Interviewer: The target is catechol 2,3-dioxygenase from Gammaproteobacteria: MNSNQMVQAVDHIGFAVSSLEEAIRFWTIGLGFTLERQSEMGGAFIFEVTGTADPKVRTAIVKGPDGSRVELLEYSQGDRHGVTPPTASAIGSAHLALRVQDMHAVLGRIEQAGWKARGTPQPIPAGPRKGTLVVYVTGPDNITLELMQANE

The starting nanobody, numbered sequentially along its chain, is: EVQLVESGGGVVQPGGSLRLSCAASGFSVSTYVLYWYRQAAGIERELIASIWPSGDIVYVDSVKGRFTISRDNSENTMYLQMNSLRAEDTGLYYCAARLLRKGEPPGPIYWGQGTLVTVSS

The two are predicted to dock like this:
Amino acid sequence: MNSNQMVQAVDHIGFAVSSLEEAIRFWTIGLGFTLERQSEMGGAFIFEVTGTADPKVRTAIVKGPDGSRVELLEYSQGDRHGVTPPTASAIGSAHLALRVQDMHAVLGRIEQAGWKARGTPQPIPAGPRKGTLVVYVTGPDNITLELMQANE
Amino acid sequence: EVQLVESGGGVVQPGGSLRLSCAASGFSVSTYVLYWYRQAAGIERELIASIWPSGDIVYVDSVKGRFTISRDNSENTMYLQMNSLRAEDTGLYYCAARLLRKGEPPGPIYWGQGTLVTVSS
């Protein structure tokens, strides 16, 4: 097999969050991920890696049932003033898509954690995923997720 | 004044058990999110378990199935039952507490002084 690939794998996706504890709870209790580890770092290391000066960044890795990793980061001096959720069409915006077993149940569950649907679940109208229900949801920290329920 | 005092640490053989206690004063354990952290030599402090006012419990994967967090509201005390201990469980164990209210910035984290657990091989 060809082992000379420049990118070896997607390691994780990272989200800056306002409360690490509430984010961990959402991803674990709310979405069924598991908490792989939590740690903290800061100072010169964070500045050298990110270009952001912050004395303390608390991080966690949560892991989905397929082993995919999400990194959650709470910067001690993170900026939350005046931020509104980006539109789906905003250049440079991103979303994470999650496959779910029961769209209605997941939507009801995450609404209690402050996550709101941007629209209503709709089936993909054509192509190899025709009939898959999809909807975007936005959370308290302006993170966008897409929920996907496969056709039976 | 918020205080957290750990007890129950000690030396134990691999495969053994210990029960840690965290006595709280200055707040009710029923209203705060409560945590156990551990710190091995040369490593950052890591969260190992939390218990929420709702009764929700989170464990880090490395202790899941071996450790049990609980609280006793009448004694204002949190516990950590540690079973099937391994050498890598050696470290200082801290209890911590934080008030998290919906729609508000997180409160400060209050820390205990730590209790040492040594699992000798």

Designer: All structures and binding changes here are computed predictions, not experimental observations.

Interviewer: What does the first nanobody mutant, Ser28Thr+Val58Ile, do?

Designer: Ser28 in CDR1 has no lasting target contact, while Val58 in CDR2 rests against target Ile29 and Leu35. Predicted binding is improved, and this mutant becomes the parent. Ile58 also reaches target Ile24 and Arg25, so its extra carbon probably fills out a largely nonpolar patch. Thr28 stays out of contact. Elsewhere, binder Tyr35 and Tyr37 gain hydrogen bonds to target Glu21 and Gln38, respectively.

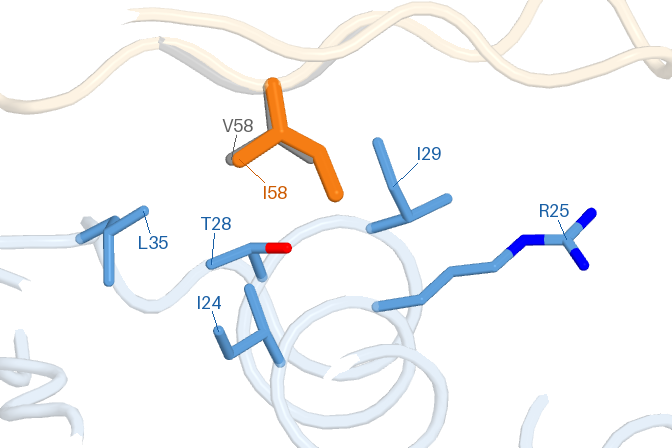
Val58Ile, with the old side chain gray, the new one orange, and target Ile24, Arg25, Thr28, Ile29 and Leu35 blue. These views use one predicted model apiece and draw its polar contacts as dashes; the description keeps to bonds found in a majority of the models.

Interviewer: What about Arg98Pro in CDR3?

Designer: Arg98 forms a salt bridge with target Glu21, though it lies near the target's similarly charged Arg58. The change is strongly disfavored by the calculation, so the parent stays. No reliable bound structure emerges, but proline removes the positive charge and may also distort the loop.

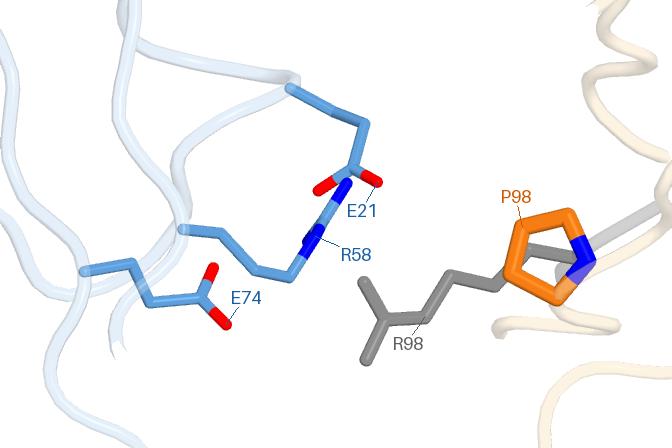
Arg98Pro overlaid on the parent's pose, with target Glu21, Arg58 and Glu74.

Interviewer: And Tyr35Asn+Asp56Tyr?

Designer: Tyr35 in CDR1 lies against target Glu21 and hydrogen-bonds to it. Asp56 in CDR2 forms a salt bridge with target Arg25 and touches target Ile29. The pair is predicted to weaken binding greatly. Its contacts are uncertain: asparagine may be too short, and tyrosine cannot replace aspartate's charge, but either change could be responsible.

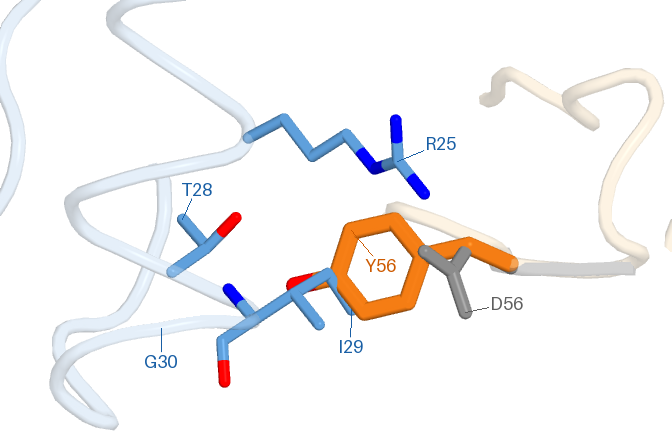
Asp56Tyr overlaid on the parent's pose, with target Arg25, Thr28, Ile29 and Gly30.

Interviewer: How does Tyr35Arg+Leu100Gly fare?

Designer: Tyr35 and CDR3's Leu100 both press against target Glu21. Predicted binding is sharply reduced, and the mutant cannot be placed reliably. Arginine could in principle pair with that glutamate, but losing both the aromatic ring and the leucine side chain may cost too much packing.

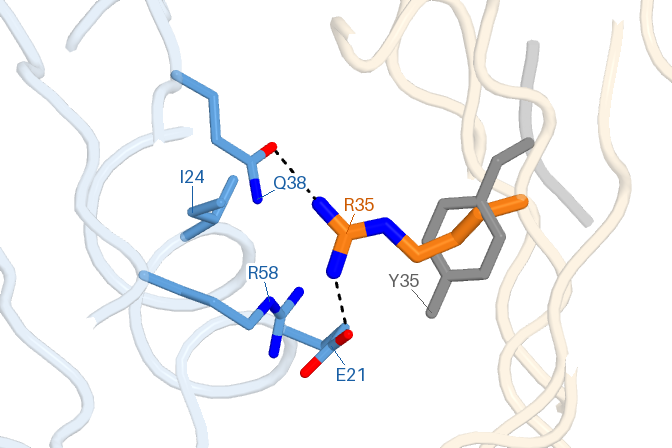
Tyr35Arg with target Glu21, Ile24, Gln38 and Arg58.

Interviewer: What happens with Tyr35Arg+Arg98Lys?

Designer: Both old residues engage target Glu21, through a hydrogen bond and a salt bridge. This mutant is expected to reduce affinity substantially. There is no trustworthy structure to inspect, but since both replacements are positive, charge alone seems insufficient here. Shape and hydrogen-bond geometry probably matter too.

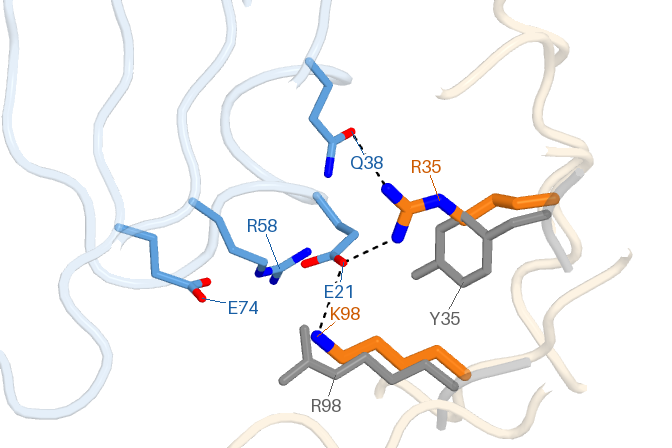
Tyr35Arg+Arg98Lys with target Glu21, Gln38, Arg58 and Glu74.

Interviewer: And the reversal, Ile58Val?

Designer: Ile58 touches target Ile24, Arg25, Ile29 and Leu35. Predicted binding is reduced, so isoleucine stays. Valine retains only the latter two contacts. Because binder Thr28 is still present, this isolates position 58 and suggests that isoleucine's added packing contributes to the earlier gain.

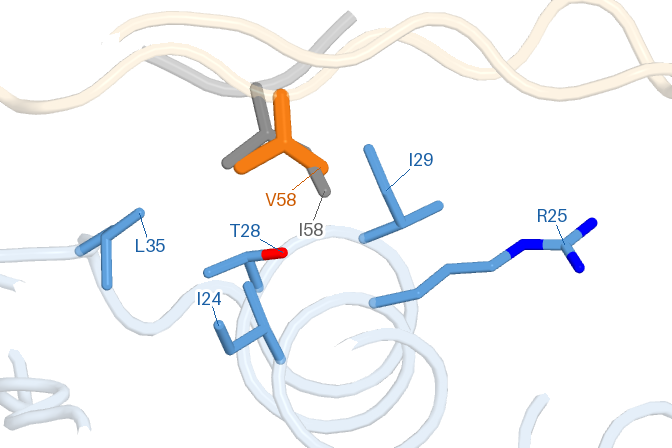
Ile58Val with target Ile24, Arg25, Thr28, Ile29 and Leu35.

Interviewer: What does Ile58Leu+Lys102Ser do?

Designer: Ile58 occupies that same patch, while Lys102 in CDR3 has no consistent target partner. The calculation strongly disfavors the pair and yields no dependable complex. Leucine branches farther from the backbone than isoleucine and may fit poorly, although Lys102Ser could contribute.

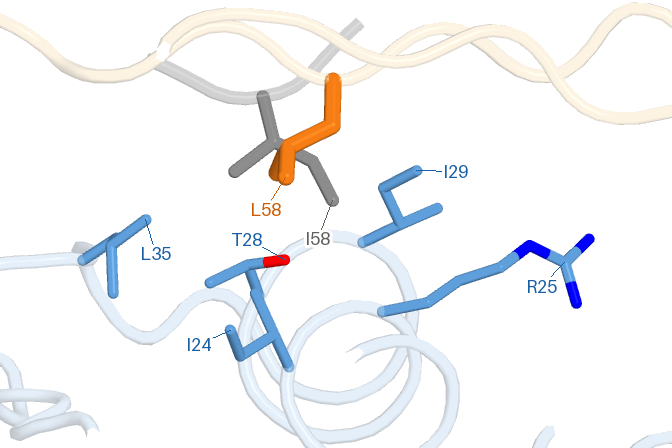
Ile58Leu with target Ile24, Arg25, Thr28, Ile29 and Leu35.

Interviewer: How about Pro105Arg?

Designer: Pro105 in CDR3 makes no sustained contact in this parent. Predicted binding is essentially unchanged, and the change is not kept. The arginine lies near target Arg80, a like charge; perhaps flexibility and solvent soften the repulsion.

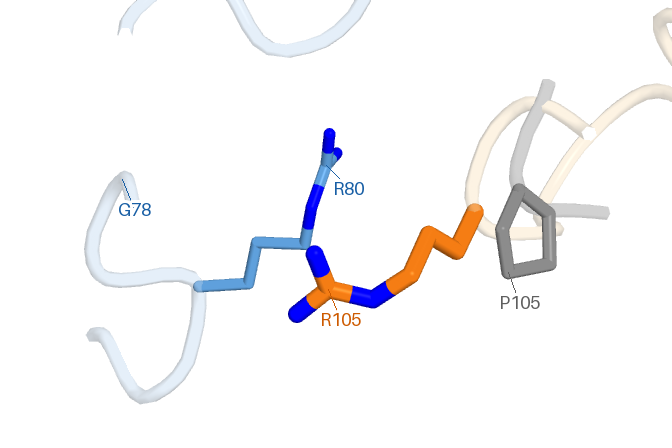
Pro105Arg with target Gly78 and Arg80.

Interviewer: And Ser54Asp+Glu104Arg?

Designer: Ser54 in CDR2 hydrogen-bonds to target Arg25, whereas Glu104 in CDR3 has no regular partner. The pair is expected to enhance affinity and becomes the new parent. Asp54 makes a salt bridge with that arginine, a plausible source of the gain. Arg104 does not engage the target, but its charge reversal could matter too. Meanwhile, binder Tyr35 and Tyr37 lose their hydrogen bonds to target Glu21 and Gln38, and binder Glu44 comes near the target's similarly charged Glu40.

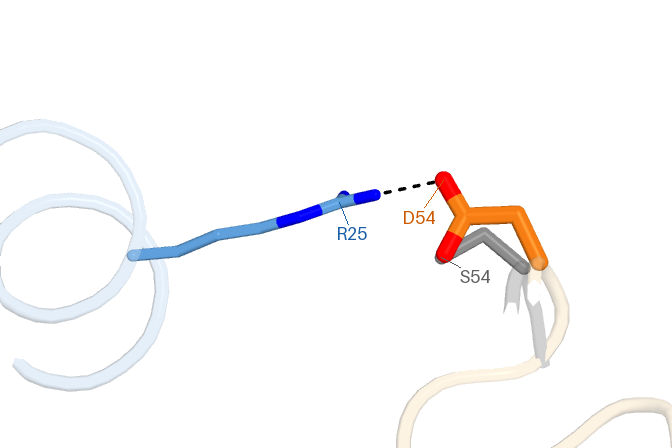
Ser54Asp with target Arg25.

Interviewer: What comes of Ile58Leu+Leu100Tyr?

Designer: Ile58 covers the nonpolar patch, while Leu100 now only grazes target Glu21 and Glu22. The mutant is predicted to weaken binding considerably. Leu58 touches only target Ile29, and Tyr100 hydrogen-bonds to target Arg25. The framework contacts rearrange: binder Tyr37 gains a hydrogen bond to target Glu21, but binder Leu47 and Val60 lose their packing against target Gln38 and Leu35. Lost packing probably outweighs the new contacts, though neither change is isolated.

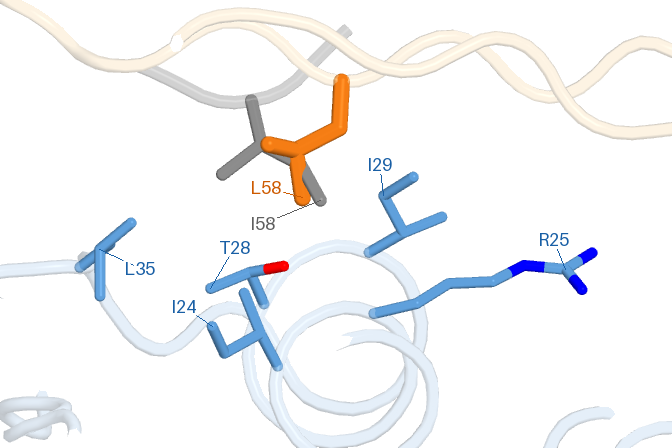
Ile58Leu beside target Ile24, Arg25, Thr28, Ile29 and Leu35.

Interviewer: What about Tyr59Phe+Arg98Tyr?

Designer: Tyr59 in CDR2 just brushes target Leu35, and Arg98 pairs with target Glu21. Predicted binding is greatly reduced, leaving no credible binding arrangement. Losing the salt bridge is the likelier cause, although the missing hydroxyl at position 59 cannot be excluded.

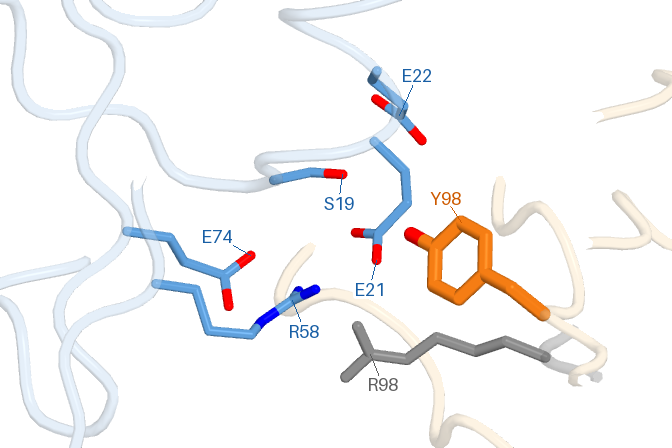
Arg98Tyr with target Ser19, Glu21, Glu22, Arg58 and Glu74.

Interviewer: And Asp56Pro+Arg98Met?

Designer: Asp56 and Arg98 form salt bridges with target Arg25 and Glu21, respectively. The combination is heavily disfavored by the calculation, and its contacts are unresolved. Both replacements are neutral, so it presumably loses both charge pairings with the target helix. Proline may also strain CDR2.

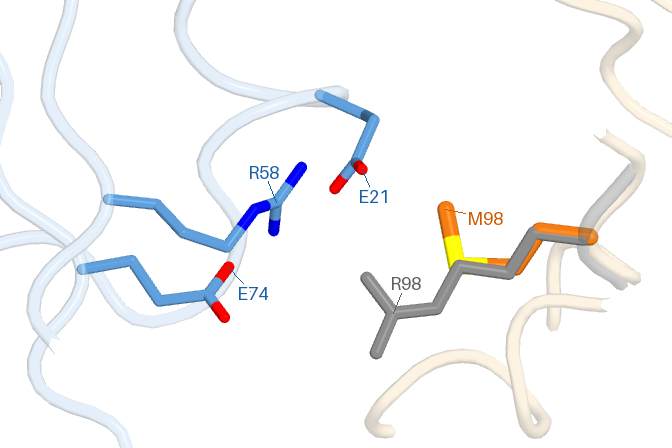
Arg98Met overlaid on the parent's pose, with target Glu21, Arg58 and Glu74.

Interviewer: How does Asp54Glu fare?

Designer: Asp54 pairs with target Arg25. Predicted binding stays about the same, so the parent keeps aspartate. Glutamate preserves the salt bridge, suggesting that this position accommodates either length of acidic side chain.

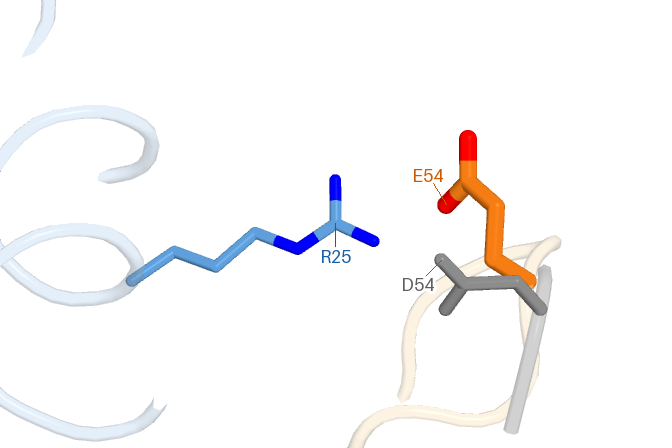
Asp54Glu with target Arg25.

Interviewer: What does Trp52Tyr do?

Designer: Trp52 in CDR2 lies across target Glu21, Glu22 and Arg25. The change is predicted to strengthen binding and is carried forward. Tyr52 gives up target Glu22, keeps the other contacts, and hydrogen-bonds to the backbone of target Glu21. Binder Tyr35 and Tyr37 recover their hydrogen bonds, and binder Asp56 settles against target Arg25. Binder Leu47 loses a backbone hydrogen bond to target Gln38, and binder Asp61 its packing against target Glu36. The smaller ring and its hydroxyl probably suit the helix better.

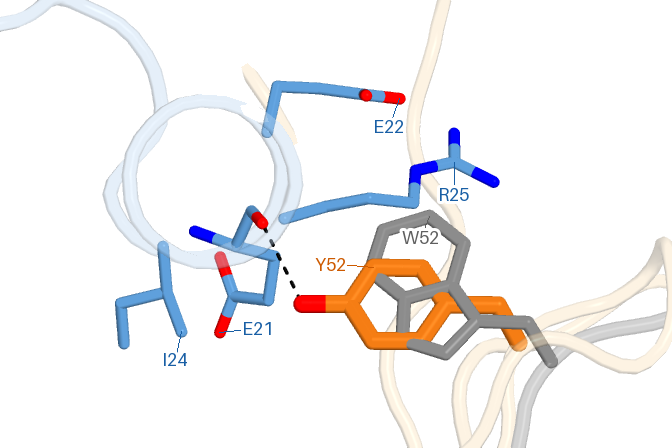
Trp52Tyr with target Glu21, Glu22, Ile24 and Arg25.

Interviewer: And Arg98Thr+Leu100Val?

Designer: Arg98 now forms salt bridges with target Glu21 and Glu74, while Leu100 rests on target Glu21 and Glu22. The pair is expected to reduce affinity, so the parent stays. Thr98 has no lasting contact, and Val100 only skims target Glu22. Binder Pro105, Pro106 and Ile109 also lose their packing against target Arg80, Ser19 and Arg58, suggesting that the shorter side chains loosen CDR3's hold.

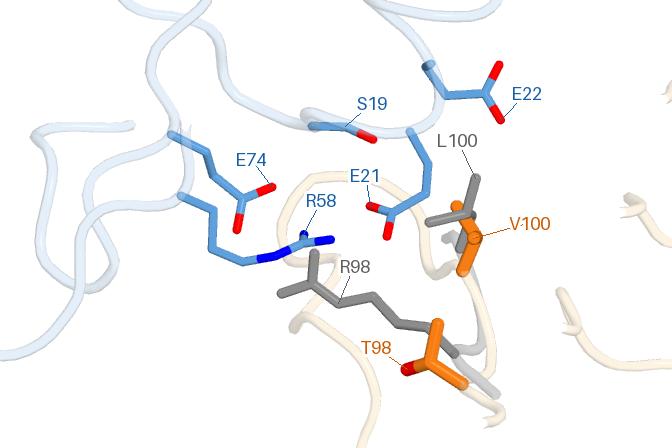
Arg98Thr+Leu100Val with target Ser19, Glu21, Glu22, Arg58 and Glu74.

Interviewer: Which design is best overall?

Designer: The one carrying Ser28Thr+Trp52Tyr+Ser54Asp+Val58Ile+Glu104Arg. Its predicted binding is greatly improved over the start, with moderate confidence in the modelled interface. Its sequence is: EVQLVESGGGVVQPGGSLRLSCAASGFTVSTYVLYWYRQAAGIERELIASIYPDGDIIYVDSVKGRFTISRDNSENTMYLQMNSLRAEDTGLYYCAARLLRKGRPPGPIYWGQGTLVTVSS

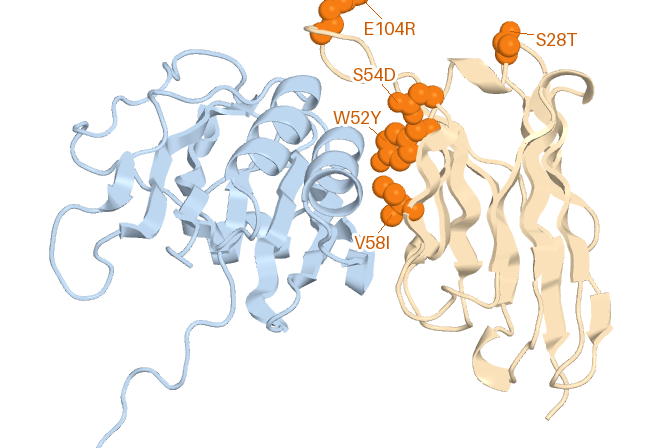
The final complex, with the target pale blue, the binder pale orange, and side chains that differ from the start as orange spheres.

Interviewer: What does this target want from a binder?

Designer: The predictions favor matching both charge and shape along the target helix bearing Glu21 and Arg25. Around target Glu21, they favor binder Arg98 for salt bridges, Tyr35 and Tyr52 for packing and hydrogen bonds, and Leu100 alongside. Opposite target Arg25, they favor binder Asp56 and either acid at 54. The target's Ile24, Ile29 and Leu35 patch is best served by binder Ile58, with framework Val60 beside it, while binder Tyr37 and Leu47 cover target Gln38.

The predictions argue against replacing binder Arg98, shortening Ile58 to valine or, less certainly, exchanging it for leucine. Mutants that replace binder Tyr35, Asp56 or Leu100 are also disfavored, although that evidence comes entirely from paired changes.